# Side-chain replacements in a nanobody against an XRE family regulator

The target is a bacterial XRE family transcriptional regulator.

Target sequence: MFGDYFKELRKSKDVTQKQIADAIGKSTMLISGIETGKNGPFTEADLESVSEVLSLSEVEKKQLFIEAAKAKGTLPIHLLDYVIKHDEVFCLLEILAQRKLEGTSLTEIVRYAKEIE

Starting nanobody sequence: QVQLVESGGGLVQAGGSLRLSCAASERIDDLYAAGWFRQAPGKEREFVAAIKLAGFSKDYADSVKGRFTISRDNNKNTISLQMNSLKPEDTAVYYCAATDIRTDGSRLRGYDHWGQGTQVTVSS

Predicted structure:
């Protein structure tokens, strides 16, 4: 899944596997392996360099970090740091999970959070 | 504040094709998702197709799968809907929508920005 997404992203910016490989100091074989799913996704350190080579917007960069983290079964590091620092977020997540909120209910919660205060 | 302008609507015979276009006032790279909805006379606005621009995934209503294709053109800053094998039940006003919020792209409530709509009429 990450591999297909990344291949589409890279192609959308007209950037070759070699250009990615050169920018992060890795082989083209590693990049190909990531795109085919033979290798796991980039580390976040490599993702910073990949984002610069691809000239990603803020929205595109957030998506890249999220897709890589999801493929590893985790969250981007900056979100993990945020959650750890805020007990209220643990409480919120537990309520959402216990109530099994999803779909439209989650969308409305996101919209409320964006507009609160 | 993104502004959306639809074009390409019109009258077409059943079995024909139309291509709708949606011009965005901001770069579509700064949007999370864009989509098309439609509203027939006397009916509620319904989902047609969406593209998660940052995520590259596409989604379609069951009634249009295989006949409609949503696409993007970053150079022209547009989102398009190619409509093939049109049927009289496809007659509706078609609305372009966009959002910068990371949400499910198939839900009307997930969109903050809407065009004024373009009429598509499919005759028998």
């Amino acid at each position: 899944m990450f591999g297909d997404y990344f291949k589409e992203l890279r192609k959308s910016k007209d950037v070759t596997q070699k250009q990615i490989a050169d920018a992060i100091g890795k082989s083209t074989m590693l990049i190909s392996g990531i795109e085919t799913g033979k290798n796991g996704p980039f580390t976040e350190a490599d993702l910073e360099s990949v984002s610069e080579v691809l000239s990603l917007s803020e929205v595109e960069k957030k998506q890249l970090f999220i897709e890589a983290a999801k493929a590893k079964g985790t969250l981007p590091i900056h979100l993990l740091d945020y959650v750890i620092k805020h007990d209220e977020v643990f409480c919120l997540l537990e309520i959402l999970a216990q109530r099994k909120l999803e779909g439209t209910s989650l969308t409305e919660i996101v919209r409320y959070a964006k507009e609160i205060e | 504040q993104v502004q959306l302008v639809e074009s390409g609507g019109g009258l077409v015979q059943a079995g024909g094709s139309l291509r709708l276009s949606c011009a965005a006032s901001e770069r579509i790279d700064d949007l999370y998702a864009a989509g098309w909805f439609r509203q027939a006379p006397g009916k509620e606005r319904e989902f047609v197709a969406a593209i998660k621009l940052a995520g590259f995934s596409k989604d379609y209503a069951d009634s249009v799968k295989g006949r409609f294709t949503i696409s993007r053109d970053n150079n022209k800053n547009t989102i398009s809907l190619q409509m093939n094998s049109l049927k009289p039940e496809d007659t509706a006003v078609y609305y372009c929508a966009a959002t910068d919020i990371r949400t499910d792209g198939s839900r009307l409530r997930g969109y903050d920005h809407w065009g004024q709509g373009t009429q598509v009429t499919v005759s028998s």

Every structure and effect on binding described here is computed, not measured.

## 1. Y32N/R102D

With each chain numbered sequentially, the nanobody's Tyr32 in CDR1 grazes target Val59 and Gln63. Its Arg102 in CDR3 hydrogen-bonds to target Gln63, rests against Ile66 and lies near the like-charged Lys70. The prediction for Y32N/R102D is reduced binding. No reliable pose emerges, so the loss cannot be traced to either replacement, and the starting design remains the template.

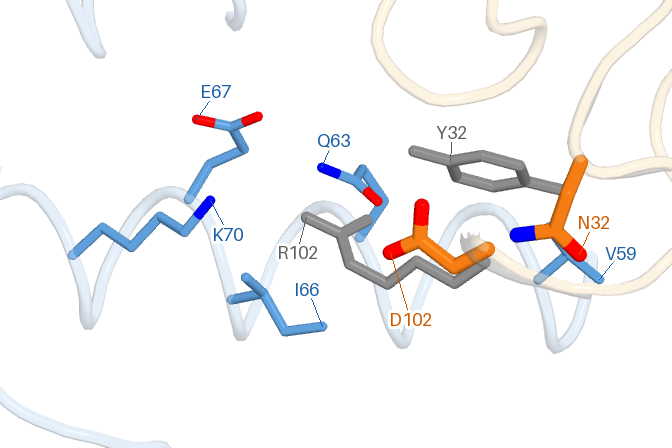
Y32N/R102D beside target Val59, Gln63, Ile66, Glu67 and Lys70, with old side chains gray, new ones orange and target residues blue. These views use one predicted model apiece and draw its polar contacts as dashes; the discussion ignores those that don't recur across predictions.

## 2. F56N

Phe56 in CDR2 lies against Tyr5, Glu8, Leu9 and Ser12 of a target helix. All told, the F56N mutant is predicted to bind far more weakly. Its placement is uncertain, but a small polar amide probably cannot cover this partly hydrophobic surface as a phenyl ring does.

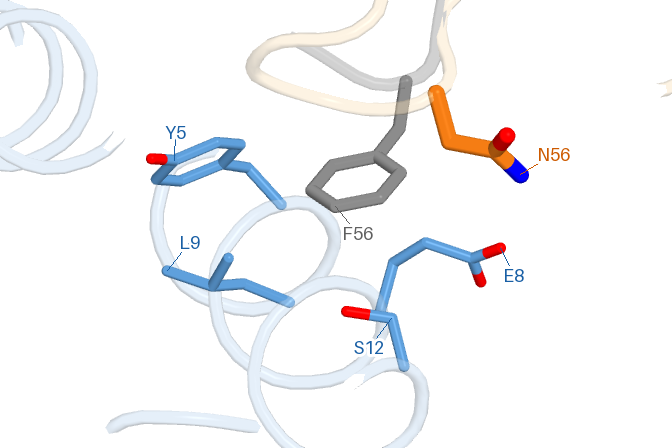
F56N laid onto the template's pose, with target Tyr5, Glu8, Leu9 and Ser12.

## 3. D30N/D100E/R109K

Asp30 in CDR1 brushes target Ser57 and Val59. In CDR3, Asp100 forms a salt bridge with target Lys114, while Arg109 pairs with target Glu108 and makes a backbone hydrogen bond to Arg111. For D30N/D100E/R109K, predicted binding is lower, with no dependable pose. Both CDR3 replacements conserve charge, so salt-bridge geometry may matter, although neutralizing Asp30 could also be responsible.

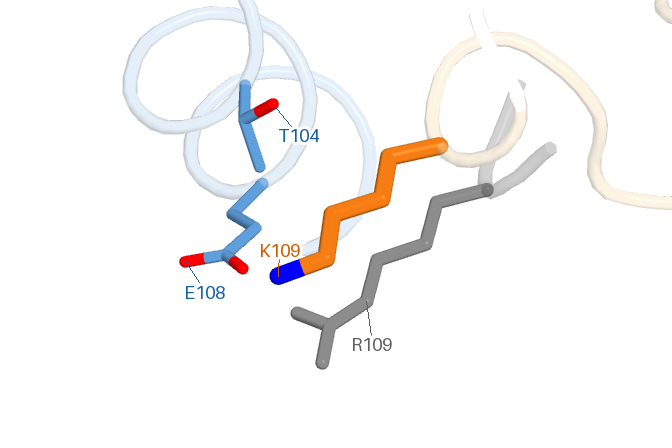
R109K with target Thr104 and Glu108.

## 4. I101M/R102Y/Y111R

Within CDR3, Ile101 leans on target Lys114, Arg102 contacts target Gln63 and Ile66, and Tyr111 skims target Arg111. Modelling indicates that I101M/R102Y/Y111R sharply reduces binding. Repulsion between the new arginine and target Arg111 is conceivable, but the complex is too uncertain to show it.

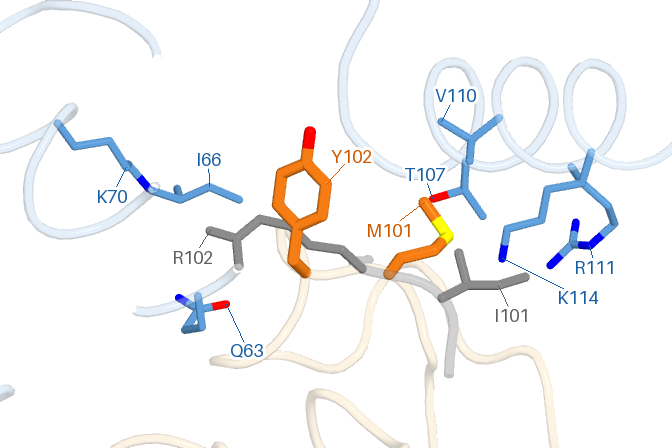
I101M and R102Y with target Gln63, Ile66, Lys70, Thr107, Val110, Arg111 and Lys114.

## 5. I101T/Y111N

Smaller polar residues replace the nanobody's Ile101, which meets target Lys114, and its Tyr111, which lightly touches target Arg111. Overall, the mutant is expected to bind far more weakly. Lost nonpolar surface is a possible cause, though no trustworthy pose supports this.

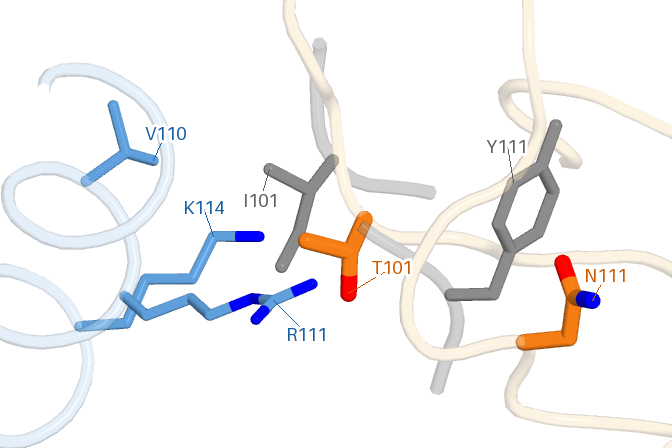
I101T/Y111N with target Val110, Arg111 and Lys114.

## 6. R107Y

Arg107 in CDR3 sits against target Gly103 and hydrogen-bonds to Thr104. For R107Y, computed binding is higher, and this mutant becomes the template. The tyrosine lies along target Thr104, Thr107 and Glu108 and hydrogen-bonds to the glutamate. A rigid ring with a polar tip appears to suit this helix face better than a flexible charged chain.

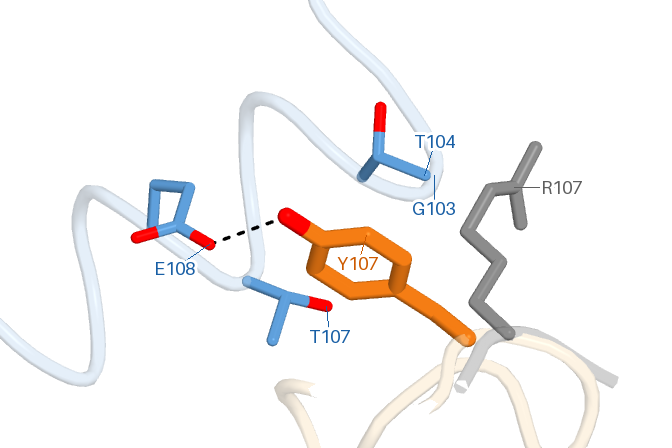
R107Y with target Gly103, Thr104, Thr107 and Glu108.

## 7. L31Q/I101L/D104M

Leu31 in CDR1 grazes target Val59. In CDR3, Ile101 rests on target Lys114, and Asp104 brushes target Gly103 and Thr107. The prediction for L31Q/I101L/D104M is greatly reduced binding. The mutant cannot be placed reliably, and the old contacts do not explain so large a loss.

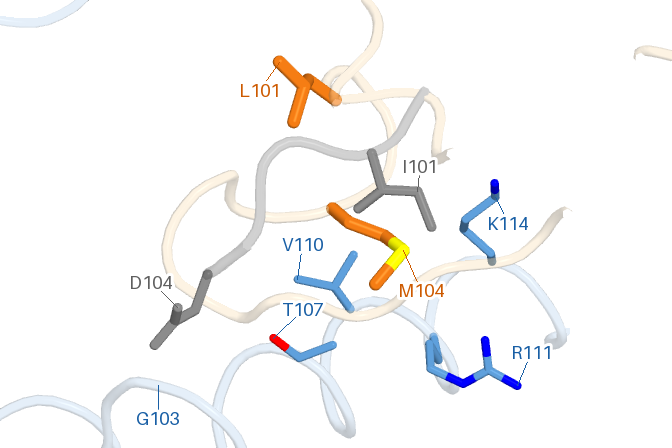
I101L and D104M laid onto the template's pose, with target Gly103, Thr107, Val110, Arg111 and Lys114.

## 8. G55R/L108R

Gly55 in CDR2 only just reaches target Tyr5 and Gln63, and Leu108 in CDR3 has no persistent target contact. With arginine at both positions, the mutant is predicted to bind far more weakly. Its pose is unresolved. The leucine might support the shape of its own loop, but the two effects cannot be separated here.

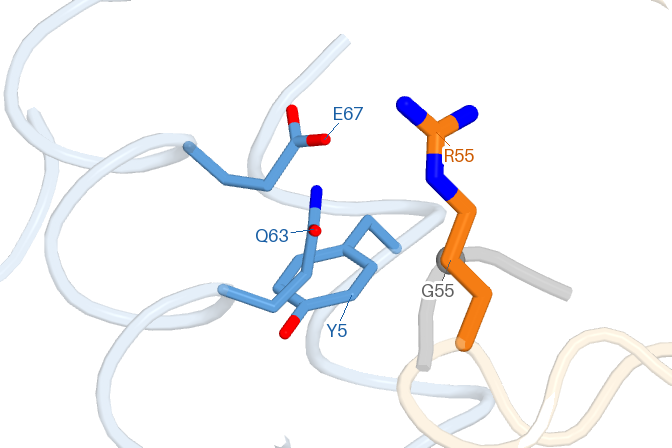
G55R with target Tyr5, Gln63 and Glu67.

## 9. D29S

Asp29 in CDR1 forms a salt bridge with target Lys13 and a backbone hydrogen bond to Ser57, but also presses against the like-charged Glu60. For D29S, predicted binding is about steady, and the template is unchanged. Serine keeps only the backbone bond, suggesting that the lost attraction and the relieved repulsion roughly cancel.

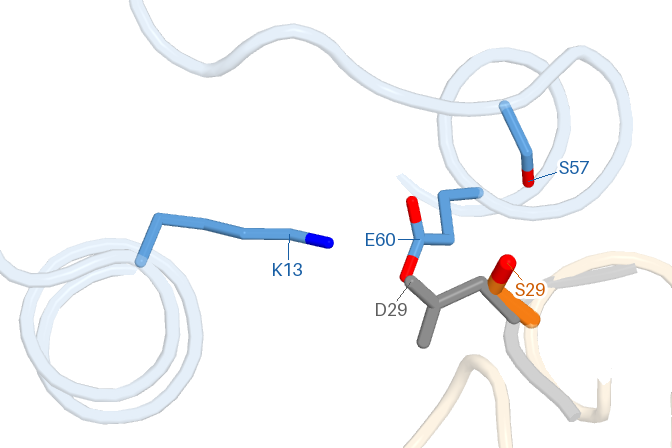
D29S with target Lys13, Ser57 and Glu60.

## 10. G55R/I101L

The nanobody's Gly55 makes faint contact with target Tyr5 and Gln63, and its Ile101 abuts target Lys114. Modelling indicates that G55R/I101L enhances binding, and both replacements join the template. Arg55 lies against target Gln63 and forms a salt bridge with Glu67, despite the nearby Lys70. Leu101 meets target Val110, and the nanobody's Asp112 gains a salt bridge with target Lys114.

The added charge pairs plausibly explain the gain, though neither replacement is tested alone. Since both are tolerated here, the losses in mutants 7 and 8 probably involve the accompanying replacements.

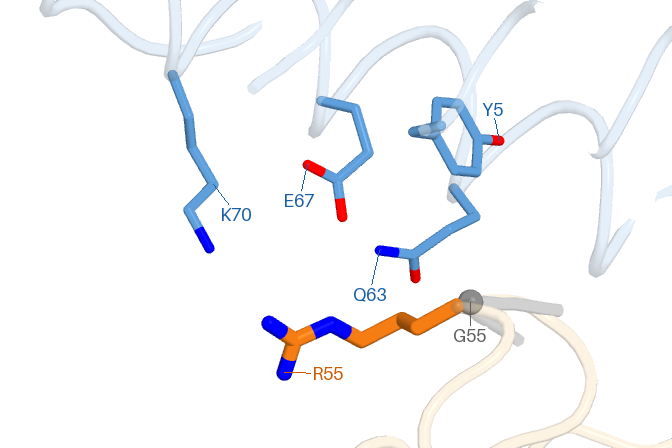
G55R with target Tyr5, Gln63, Glu67 and Lys70.

## 11. A54Y/R55I/F56M

In CDR2, Ala54 touches target Gln63, Arg55 pairs with target Glu67, and Phe56 covers the patch around target Leu9. All told, the A54Y/R55I/F56M mutant is expected to bind far more weakly. No reliable pose is available, but isoleucine cannot keep the salt bridge, and losing the ring at position 56 may add to the cost.

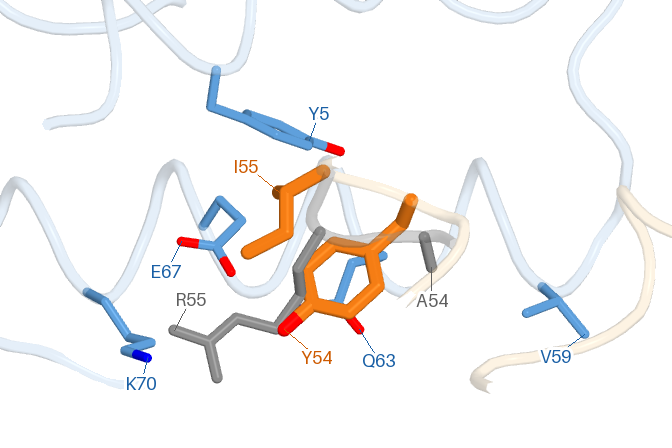
A54Y and R55I with target Tyr5, Val59, Gln63, Glu67 and Lys70.

## 12. T103N

Thr103 in CDR3 nestles against target Thr107. For T103N, computed binding is lower. Asparagine only grazes that residue, which suggests that the branched, methyl-bearing threonine fits more closely.

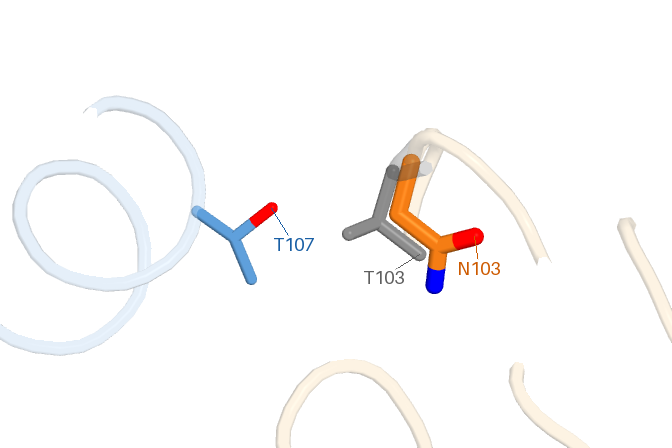
T103N with target Thr107.

## 13. D29S/R102F/S106T

The nanobody's Asp29 contacts target Lys13, Ser57 and Glu60, its Arg102 engages target Gln63 and Ile66, and its Ser106 in CDR3 has no lasting target contact. The prediction for D29S/R102F/S106T is enhanced binding, and all three replacements enter the template.

Ser29 retains the backbone bond to target Ser57, Phe102 rests on target Gln63, and Thr106 still lacks a steady partner. The nanobody's Thr103 also gains contact with target Val110. Because D29S alone is neutral on an earlier template, improved CDR3 packing is a reasonable inference, although R102F and S106T cannot be credited separately.

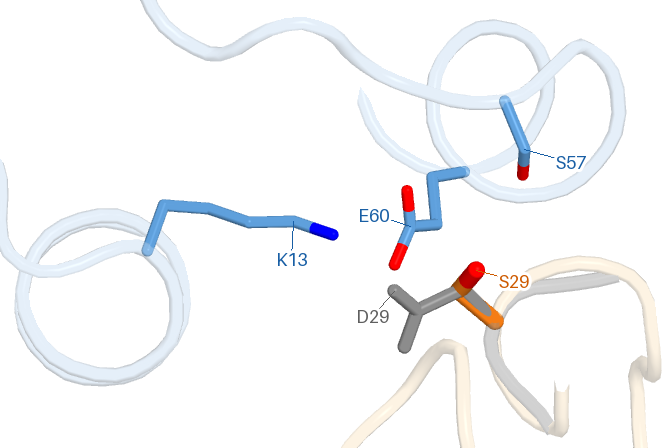
D29S with target Lys13, Ser57 and Glu60.

## 14. Y32Q/G110H

Tyr32 in CDR1 skims target Val59 and Gln63, and Gly110 in CDR3 brushes target Thr107. Overall, the Y32Q/G110H mutant is predicted to bind far more weakly.

Gln32 grazes only target Val59, while His110 meets target Thr104 and Thr107 and hydrogen-bonds to Glu108. The nanobody's Leu101 trades target Lys114 for Thr107 and Arg111, and its Phe102 gains a backbone bond to target Thr107. In CDR2, however, Arg55 loses its salt bridge with target Glu67. The nanobody seems to shift, gaining local contacts at the expense of more valuable ones.

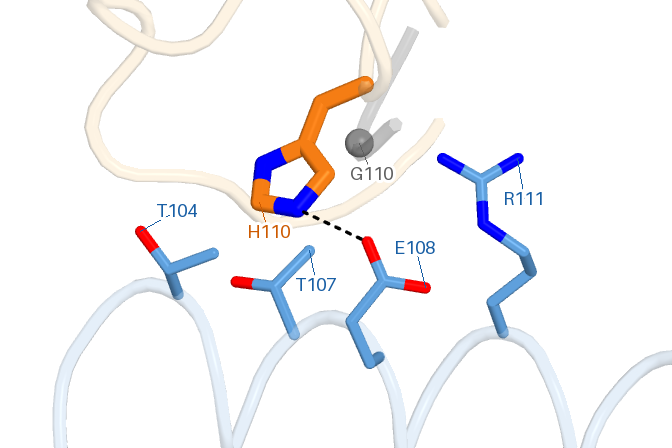
G110H with target Thr104, Thr107, Glu108 and Arg111.

## 15. R55N/F56H/R109Q

The nanobody's Arg55 and Arg109 pair with target Glu67 and Glu108 respectively, and its Phe56 covers the patch around target Leu9. For R55N/F56H/R109Q, predicted binding is much lower. The pose is uncertain, but neutral amides cannot form either salt bridge, and histidine is probably a poorer match for the patch.

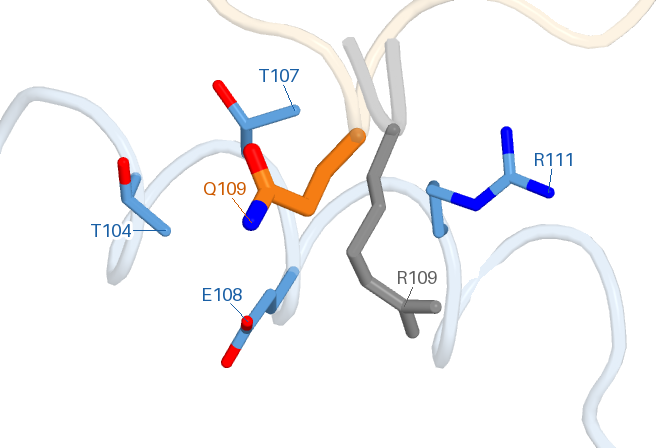
R109Q with target Thr104, Thr107, Glu108 and Arg111.

## 16. F56V/L101M

The nanobody's Phe56 spans target Tyr5, Glu8, Leu9 and Ser12, and in this template its Leu101 rests on target Lys114. Modelling indicates that F56V/L101M greatly reduces binding. Val56 reaches only target Leu9, while Met101 touches target Arg111 and Lys114. The nanobody's Ala54 gains contact with target Val59, and its Thr103 loses target Val110. Reduced coverage at position 56 is the likeliest cause, consistent with F56N, though L101M may contribute.

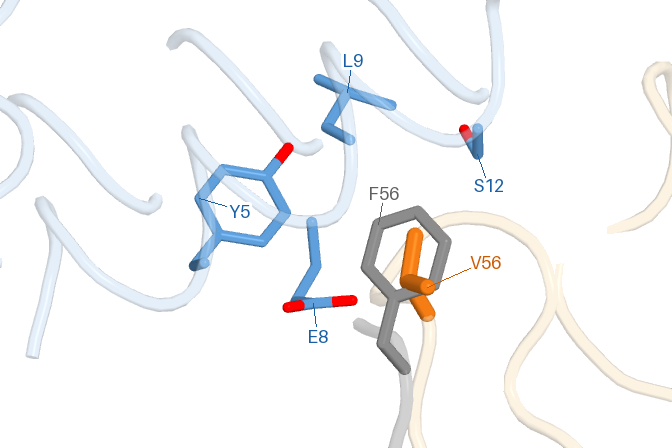
F56V with target Tyr5, Glu8, Leu9 and Ser12.

## The final design and the target's preferences

The best design is mutant 13, which carries D29S/G55R/I101L/R102F/S106T/R107Y. It has a confidently modelled interface and is predicted to bind far better than the starting nanobody.

Final sequence: QVQLVESGGGLVQAGGSLRLSCAASERISDLYAAGWFRQAPGKEREFVAAIKLARFSKDYADSVKGRFTISRDNNKNTISLQMNSLKPEDTAVYYCAATDLFTDGTYLRGYDHWGQGTQVTVSS

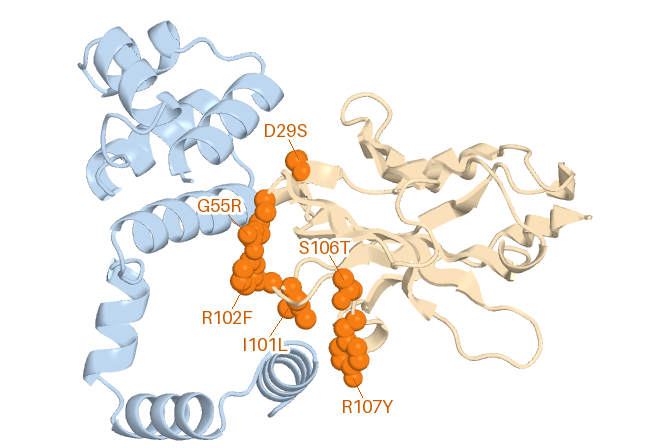
The final complex, with the target pale blue, the nanobody pale orange and side chains that differ from the start as orange spheres.

The predictions favor an interface carried by CDR2 and CDR3. In CDR2, they favor phenylalanine at position 56 over target Tyr5, Glu8, Leu9 and Ser12, with arginine at 55 reaching target Glu67. In CDR3, single replacements support tyrosine at 107 along target Thr104 to Glu108, and threonine at 103 against target Thr107. With less direct support, the favored design has hydrophobic side chains at 101 and 102, arginine at 109 for target Glu108, and aspartate at 112 for target Lys114. Nanobody position 29 keeps its backbone bond with either serine or aspartate.

The predictions argue against a smaller or more polar residue at nanobody position 56 and against asparagine at 103. More tentatively, because the evidence comes from combined replacements, they discourage removing the salt-bridging arginines, enlarging Gly110, or assuming that peripheral nanobody residues such as Tyr32, Leu108 and Tyr111 are free to change.